Mutations in an antibody Fv against a cytosolic protein

The target is a cytosolic protein, or possibly one domain of it, with this sequence: MAKRINNQSIVGDILNQIIKTNKLESGLNQVSVIDAWKNLMGNGVNNYTRSVSLRNNILYVELTSSVLREELSYGKDKIIKMINEELGKEVVKDVVLR

The site is a mostly helical surface with a few loop residues. Our binder is an antibody Fv, made of heavy chain (HC) and light chain (LC) variable domains, and it starts as: VH: EVQLVQSGAEVKKPGASVKVSCKASGYTFTHYTYHWVRQAPGQGLEWIGGINFLVDATFYRRKFQGRVTMTADTSTSTVYMELSSLRSEDTAVYYCARAEIFPFTLDYWGQGTLVTVSS VL: DVQVTQSPSSLSASVGDRVTITCRSSESLLDTLGFNLLSWYLHKPGKAPQLLIYEASNRASGVPDRFSGSGSGTDFTLTISSLQPEDFATYYCQQGLKLPLTFGQGTKVEIK

The predicted pose of the binder on its target:
Amino acid sequence: MAKRINNQSIVGDILNQIIKTNKLESGLNQVSVIDAWKNLMGNGVNNYTRSVSLRNNILYVELTSSVLREELSYGKDKIIKMINEELGKEVVKDVVLR
Amino acid sequence: EVQLVQSGAEVKKPGASVKVSCKASGYTFTHYTYHWVRQAPGQGLEWIGGINFLVDATFYRRKFQGRVTMTADTSTSTVYMELSSLRSEDTAVYYCARAEIFPFTLDYWGQGTLVTVSS
Amino acid sequence: DVQVTQSPSSLSASVGDRVTITCRSSESLLDTLGFNLLSWYLHKPGKAPQLLIYEASNRASGVPDRFSGSGSGTDFTLTISSLQPEDFATYYCQQGLKLPLTFGQGTKVEIK
């Protein structure tokens, strides 16, 4: 039961486990956000998506079509809501389309 | 099994409004954009506008701006186009059509709705 | 706005003829991935338009191989290699790169 490791540590070990857990959660959020974008946007948008990344709760999306970028720019708030609903938690706070 | 089914023909007087519906079935309604295209008698196809539910945006051809409103009801998978201040030159068959969010290829079309505007 | 212009406006042909229709765009329809975002439609009175060709050269599902599309940038062609009775219709090109979406004026293919 790997999920119970925090209850077994002394102070130094507890701090190390908190750091590892936070790094793992950040990495999982990165993967989950990429998957959420892929699932929610469909083939057309995904074909024109060069990269998706999450940094400091900001979703960065590189789009290779300026027309698609402008189209999506009208509803960044809707995109944020849909990604967070797919993730089941409030991970994304803003979206930058580049 | 993709289907777009439109509401029936309408006869209107100049100055009135018309609201045409287009019900989608056989696929996930919200993964697409929906467009309205009309054909007046003896004329070609003319794009009126479209709606993108992913970002809650509507886009209208400039000549219709101020007279057209496009809406949707996601619970019934239905899109609507309302055209106001009707003129005789608005007499046309009105089609709804589907595209991906990008690019804008209209892969499935409704059967068309004849709107007749006459005095 | 991107303008697309078809030629000819109409033509008369017999069953079995080869038919070509051209479409010229006022600006390049080539996207950043190298796809030409031009579509061709078939339209008969009383019926919905039917997608024939997308991305200049790809046949839509269920479209017979006698229909082919070619071209790049601003110049595009629809070819019907051997005209069949069901092909007498009006054909439209449409650019799908930018809003507003724009159609050619149409080419009516009539029986000779």
């Amino acid at each position: 039961m790997a999920k119970r490791i925090n209850n077994q540590s002394i102070v130094g070990d507890i701090l190390n486990q908190i750091i590892k857990t936070n790094k793992l959660e950040s990495g999982l959020n990165q993967v989950s956000v990429i998957d959420a974008w892929k699932n929610l946007m469909g083939n057309g948008v995904n074909n024109y998506t060069r990269s998706v990344s999450l940094r400091n709760n900001i979703l960065y999306v590189e789009l290779t079509s300026s027309v698609l970028r402008e189209e999506l720019s009208y509803g960044k708030d809707k995109i944020i809501k849909m990604i967070n609903e797919e993730l089941g938690k409030e991970v994304v706070k803003d979206v930058v389309l580049r | 099994e993709v289907q777009l089914v439109q509401s029936g023909a309408e006869v209107k007087k100049p100055g009135a409004s018309v609201k045409v519906s287009c019900k989608a079935s056989g696929y996930t309604f919200t993964h697409y954009t929906y467009h309205w295209v009309r054909q007046a008698p003896g004329q070609g196809l003319e794009w009126i506008g479209g709606i993108n539910f992913l970002v809650d945006a509507t886009f209208y051809r400039r000549k219709f701006q101020g007279r057209v409103t496009m809406t949707a009801d996601t619970s019934t998978s239905t899109v609507y186009m309302e055209l106001s201040s009707l003129r005789s030159e608005d007499t046309a068959v009105y089609y709804c059509a589907r595209a991906e969010i990008f690019p804008f290829t209209l892969d499935y079309w409704g059967q068309g709705t004849l709107v007749t505007v006459s005095s | 706005d991107v303008q697309v212009t078809q030629s000819p406006s109409s033509l008369s042909a017999s069953v079995g003829d080869r038919v070509t229709i051209t479409c010229r765009s006022s600006e390049s329809l080539l996207d950043t991935l190298g796809f030409n975002l031009l579509s061709w439609y078939l339209h008969k009175p009383g019926k919905a338009p039917q997608l024939l060709i997308y991305e200049a050269s790809n046949r839509a599902s269920g479209v017979p191989d006698r229909f082919s599309g070619s071209g790049s940038g601003t110049d595009f062609t629809l070819t019907i290699s051997s005209l069949q009775p069901e092909d007498f219709a009006t054909y439209y090109c449409q650019q799908g790169l930018k809003l507003p979406l724009t159609f050619g004026q149409g080419t009516k293919v009539e029986i000779k």

All structures and binding effects here are predicted, and none of these antibodies has been made or tested. Numbering is sequential along each chain, and binder residues carry HC or LC. Each mutant is built on, and compared with, the best design so far, called the reference.

HC I101, in CDR-H3, rests against target V45. What happens when HC I101H puts an imidazole ring there?

Prediction: The mutant is predicted to bind more weakly, so the starting design remains the reference. No reliable bound structure emerges, but a polar ring is probably a poorer partner for valine than isoleucine is.

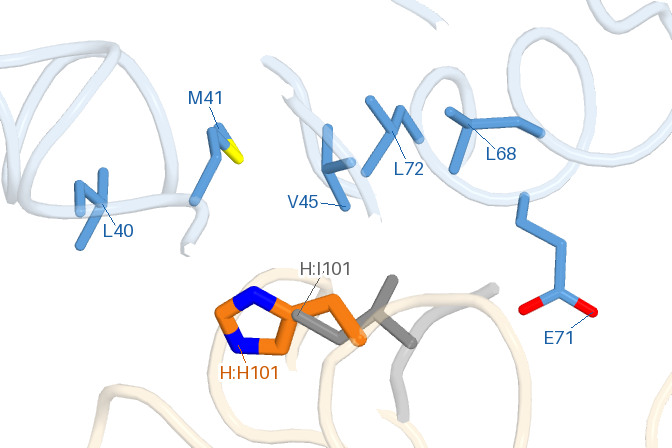
HC I101H, with the old side chain in gray, the new in orange, and target residues including M41, V45 and L68 in blue. Dashes in these pictures mark polar contacts in a single prediction; the text goes by what most predictions agree on, which may be fewer bonds.

HC V55, in CDR-H2, sits against target L72, G75 and I79. How does the larger, aromatic side chain of HC V55F fare?

Prediction: The predicted effect is negative, and valine stays. The mutant's placement is uncertain. Glycine leaves a shallow hollow on a helix, which may fit valine better than a phenyl ring.

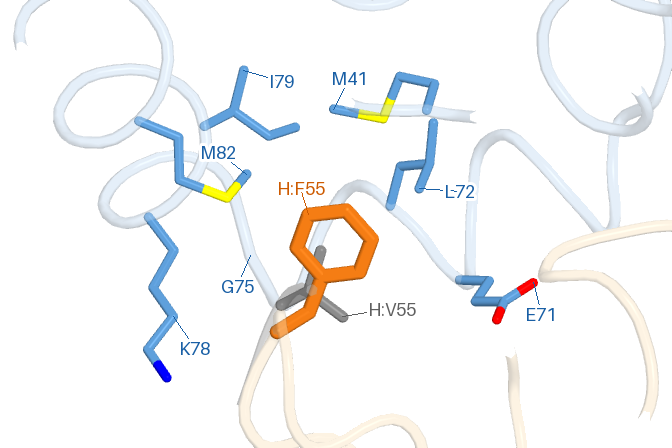
HC V55F with target L72, G75, K78 and I79.

LC F35, in CDR-L1, only grazes target Y48. What follows from LC F35K, which trades the ring for a flexible, charged chain?

Prediction: Tighter binding is predicted, and this mutant becomes the reference. The lysine also just brushes target Y48, so the contacts do not explain the gain. A water-loving residue may simply suit the rim of the interface.

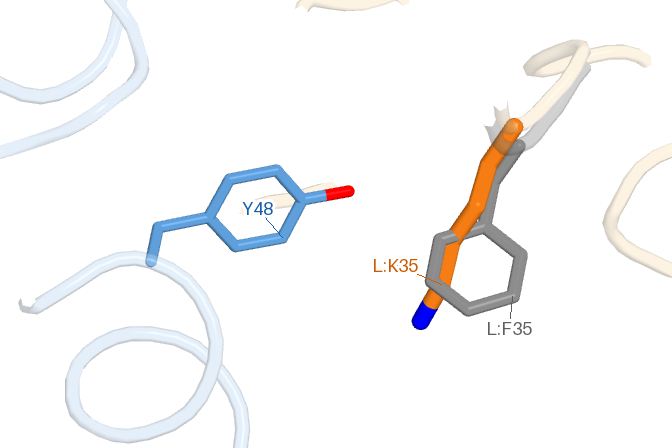
LC F35K with target Y48.

In the same loop, LC T32 lies against target T64 and hydrogen bonds to its backbone. Does LC T32Y make a difference?

Prediction: Predicted binding is about the same, and the reference stands. Tyrosine still touches target T64 but lacks the hydrogen bond. Either that bond is worth little or the ring makes up for it.

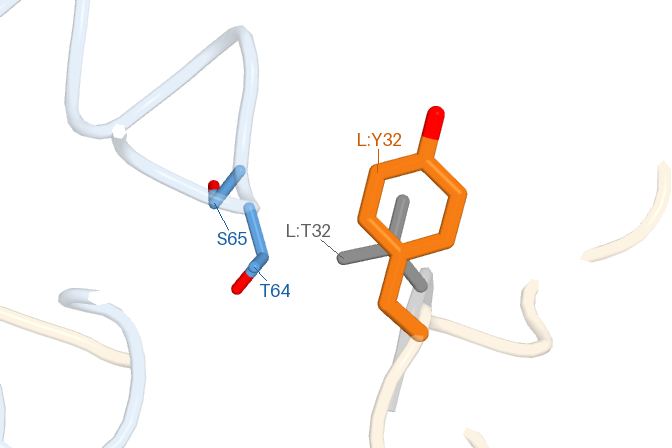
LC T32Y with target T64 and S65.

HC L54, in CDR-H2, nestles against target M41 and M82. What does a positive charge do here, as HC L54R?

Prediction: It has a negative predicted effect and is set aside. Arginine hydrogen bonds to the backbone of target L40 but leaves the methionines, and the new bond apparently cannot repay the lost hydrophobic packing.

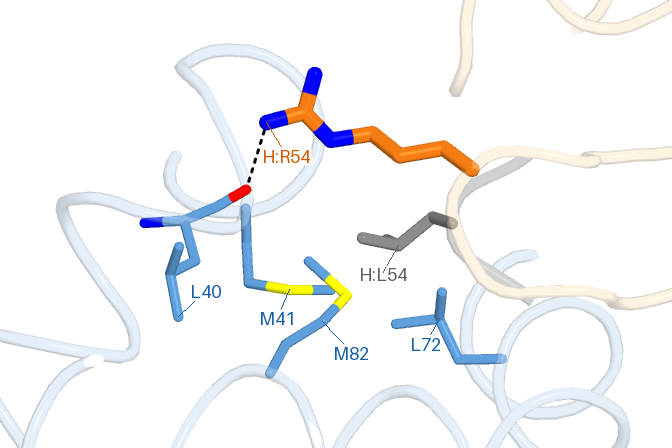
HC L54R with target L40, M41 and M82.

And what if HC L54M replaces that leucine, offering target M41 and M82 another methionine?

Prediction: The predicted effect is roughly neutral, so leucine stays. Methionine keeps the same partners, which suggests that nonpolar contact matters more here than exact shape.

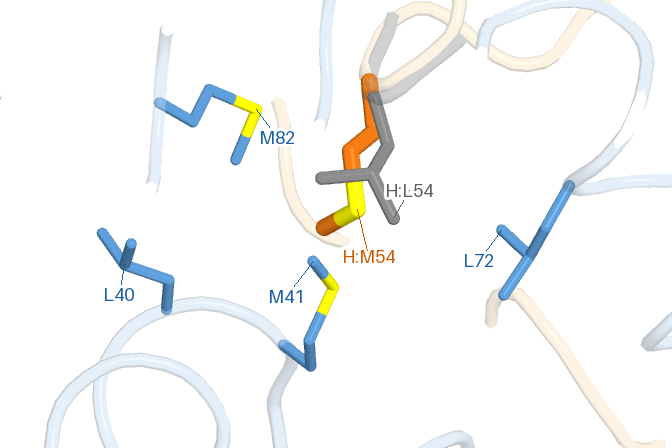
HC L54M with target M41, L72 and M82.

Return to HC I101 and its contact with target V45. What do you expect from HC I101K?

Prediction: This mutant is predicted to bind far more weakly and is dropped. The complex cannot be modelled with confidence. Burying a charge beside valine is likely costly, and together with the histidine result this points to a nonpolar requirement.

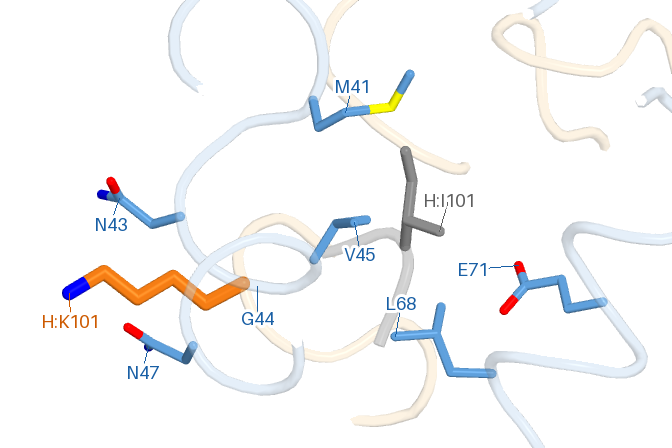
HC I101K laid onto the reference's pose, with target M41, V45, L68 and E71.

Next door, HC F102 spreads across target Y48, S65, V67 and L68. What comes of shrinking it with HC F102V?

Prediction: Little changes in predicted binding, and the reference keeps phenylalanine. Valine holds on to target Y48 and L68. Elsewhere, HC L54 loses target M82 and HC I101 loses target V45, while CDR-L3 engages: LC L97 forms a backbone-to-backbone hydrogen bond with target V67, LC K98 meets target S66, and LC L99 meets target E70. The gains may offset the losses.

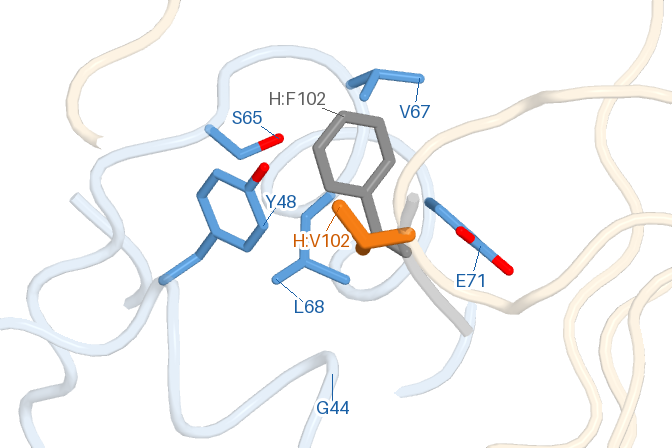
HC F102V with target Y48, S65, V67 and L68.

HC V55 faces target L72, G75 and I79. How does that patch receive the amide of HC V55Q?

Prediction: The predicted effect is strongly negative, and valine is retained. There is no trustworthy structure to read, but glutamine would probably shed water here without finding good hydrogen bonding partners.

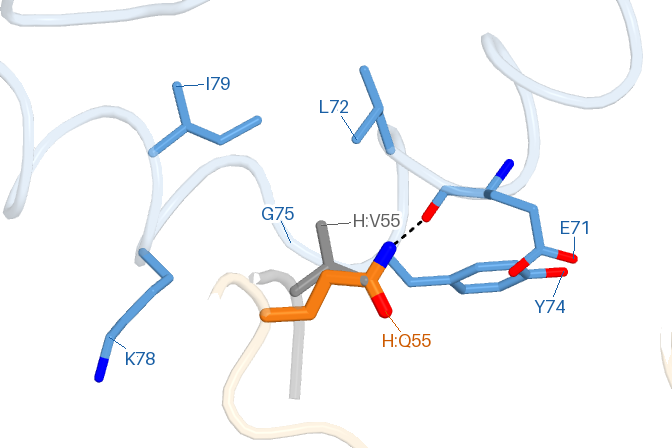
HC V55Q with target L72, G75 and I79.

LC T32 still touches target T64 and bonds to its backbone. What about a negative charge there, LC T32E?

Prediction: The mutant is predicted to bind more tightly, so LC F35K + LC T32E is now the reference. Glutamate stays against target T64 without that hydrogen bond, and HC H31, in CDR-H1, gains contact with target G42. The benefit may come from a small resettling of the Fv, since the local contacts do not account for it.

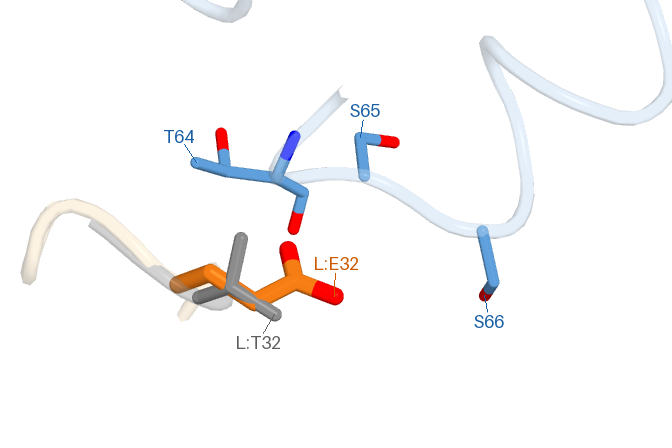
LC T32E with target T64, S65 and S66.

Now put glutamate in place of the leucine that meets target M41 and M82. How does HC L54E compare?

Prediction: Much weaker binding is predicted, and the reference is unchanged. No dependable binding mode appears. With either charge disfavored and methionine tolerated, this patch seems to need a hydrophobic partner.

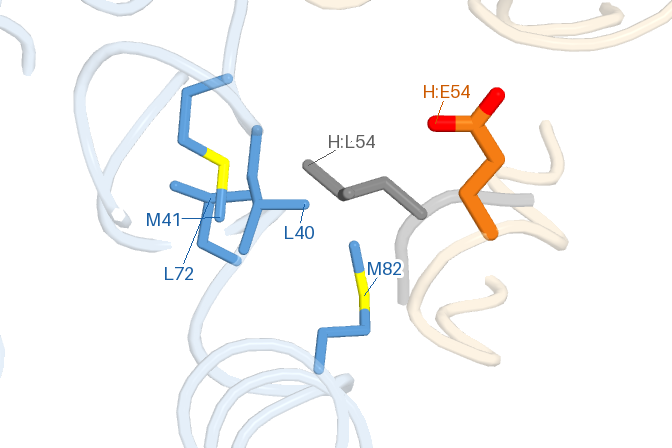
HC L54E with target L40, M41 and M82.

LC L97, in CDR-L3, makes only glancing contact with target V67. Does LC L97P matter?

Prediction: Its predicted effect is negative, so leucine remains. Proline touches target V67 just as lightly, leaving no explanation in the contacts. It restricts the backbone and removes an amide hydrogen, which could disturb the loop.

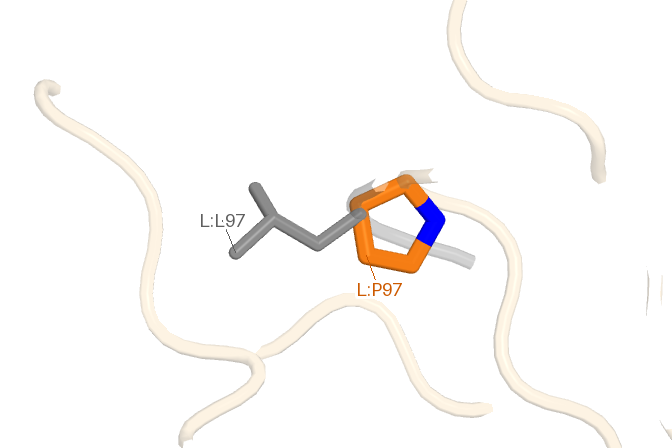
A close-up of LC L97P.

HC F59, in CDR-H2, leans on target Y74 in the current reference. What happens when HC F59S removes its ring?

Prediction: Binding is predicted to stay about level, and the mutation is not carried forward. Serine has no lasting contact with the target, and HC N52 loses its hydrogen bond to target E71. Neither lost interaction seems decisive in this setting.

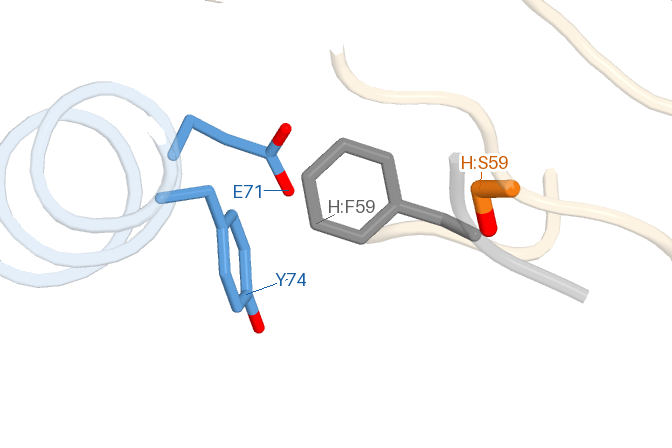
HC F59S with target E71 and Y74.

Nearby, HC A57 scarcely reaches target Y74. What would you guess for HC A57H?

Prediction: The predicted effect is positive, and the mutation joins the reference. Histidine lies against target E71 and Y74 and hydrogen bonds to that glutamate. HC H31 also picks up target M41, although HC F59 loses target Y74 and HC F104 loses target E71. The gain probably comes from a ring that can both pack and donate a hydrogen bond where alanine falls short.

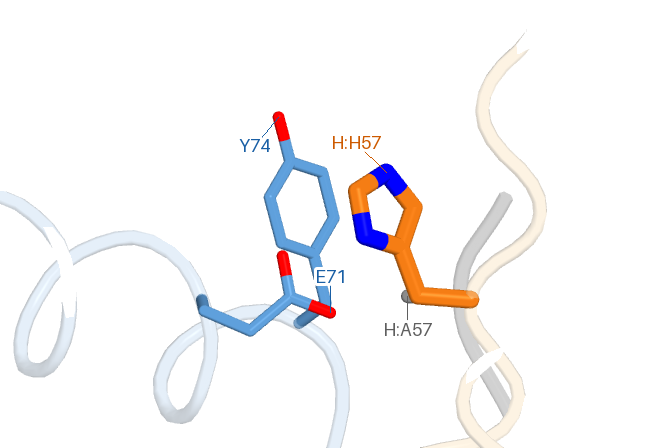
HC A57H with target E71 and Y74.

HC F102 still covers target Y48, S65, V67 and L68. How does a small polar residue do there, in HC F102N?

Prediction: This one is predicted to bind more weakly and is not kept. Asparagine only skims target Y48, and the Fv shifts, bringing HC P103 against target V67, L68 and E71. HC H31 and HC E100 lose their hydrogen bonds to the backbone of target N39 and G44, respectively, and HC H57 no longer packs against target E71. Since valine is tolerated in an earlier reference, polarity is a likelier cause than size.

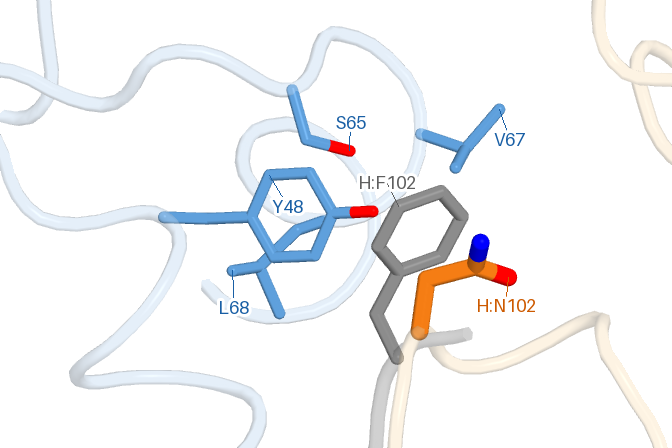
HC F102N with target Y48, S65, V67 and L68.

HC H57 hydrogen bonds to target E71 and rests on both it and target Y74. What does HC H57R do, with a full positive charge facing the glutamate?

Prediction: The predicted effect is negative, and histidine stays. Arginine forms a salt bridge with target E71 and keeps target Y74, but HC N52 loses its bond to target E71 and HC V55 loses target Y74. The longer side chain may unsettle its neighbors by more than the salt bridge is worth.

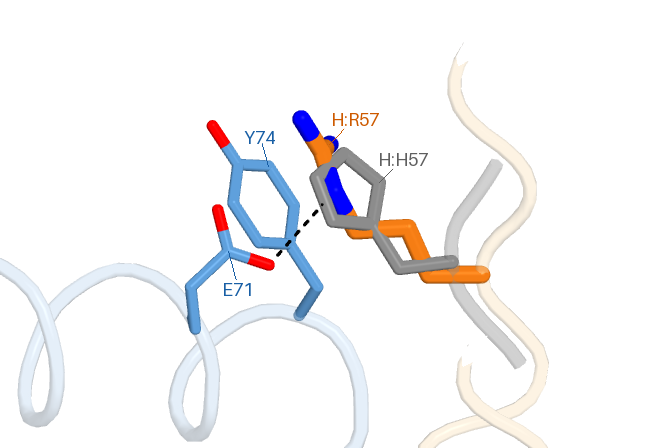
HC H57R with target E71 and Y74.

In this reference, HC V55 touches target Y74 as well as L72, G75 and I79. How does HC V55F behave in these surroundings?

Prediction: It is predicted to bind far more weakly, and the reference holds. The ring contacts target L72, G75, K78 and I79. Around it, HC F53 loses its backbone hydrogen bond to target K78, HC D56 stops packing against that lysine, and HC L54 loses target M41. The extra bulk appears to pry CDR-H2 away from the target.

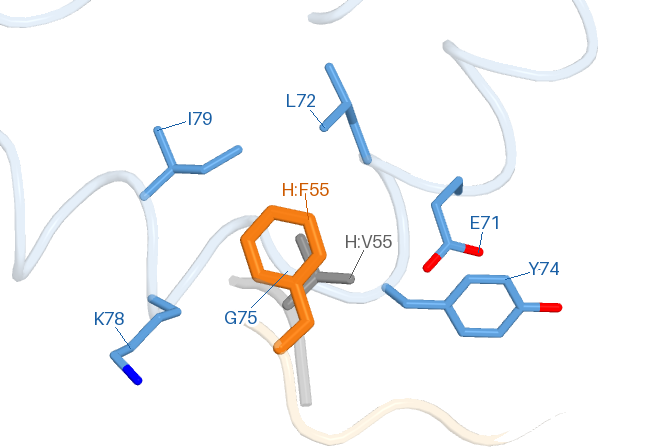
HC V55F with target L72, Y74, G75, K78 and I79.

The best design in the series is HC A57H + LC T32E + LC F35K. It is predicted to bind far more tightly than the start, with moderate confidence in the modelled interface. Its sequence is: VH: EVQLVQSGAEVKKPGASVKVSCKASGYTFTHYTYHWVRQAPGQGLEWIGGINFLVDHTFYRRKFQGRVTMTADTSTSTVYMELSSLRSEDTAVYYCARAEIFPFTLDYWGQGTLVTVSS VL: DVQVTQSPSSLSASVGDRVTITCRSSESLLDELGKNLLSWYLHKPGKAPQLLIYEASNRASGVPDRFSGSGSGTDFTLTISSLQPEDFATYYCQQGLKLPLTFGQGTKVEIK

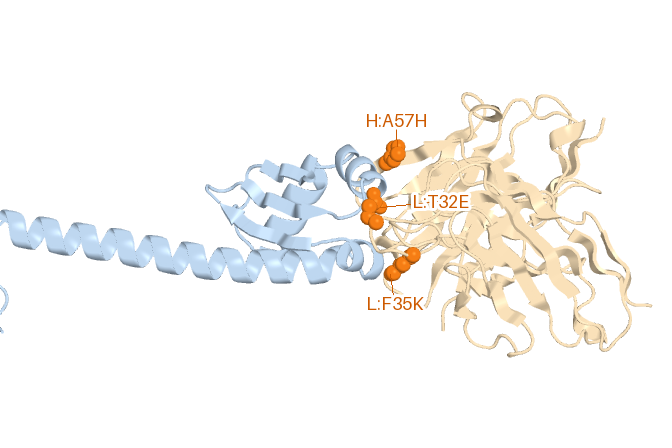
The whole final complex, with the target in pale blue, the binder in pale orange, and side chains that differ from the start as orange spheres.

So what does this target want from a binder? The predictions favor a hydrophobic core supplied by the heavy chain. That means leucine or methionine at HC 54 for target M41 and M82, a compact valine at HC 55 for target L72, G75 and I79, and isoleucine at HC 101 for target V45. HC 102 calls for a nonpolar side chain against target Y48 and L68, with phenylalanine and valine doing about equally well.

Around that core, the predictions favor histidine at HC 57 to engage target E71 and Y74, and charged residues in CDR-L1: glutamate at LC 32, which bonds to the backbone of target S66 in the final model, and lysine at LC 35. The reasons for these light chain preferences are less clear. The model also retains a salt bridge from HC D56 to target K78 and hydrogen bonds from HC N52, HC E100 and LC D31, though no mutant changes those residues.

The predictions argue against polar or charged side chains in the core, an aromatic ring at HC 55, arginine at HC 57 and proline at LC 97. They favor judging any new hydrogen bond or salt bridge together with the contacts it displaces.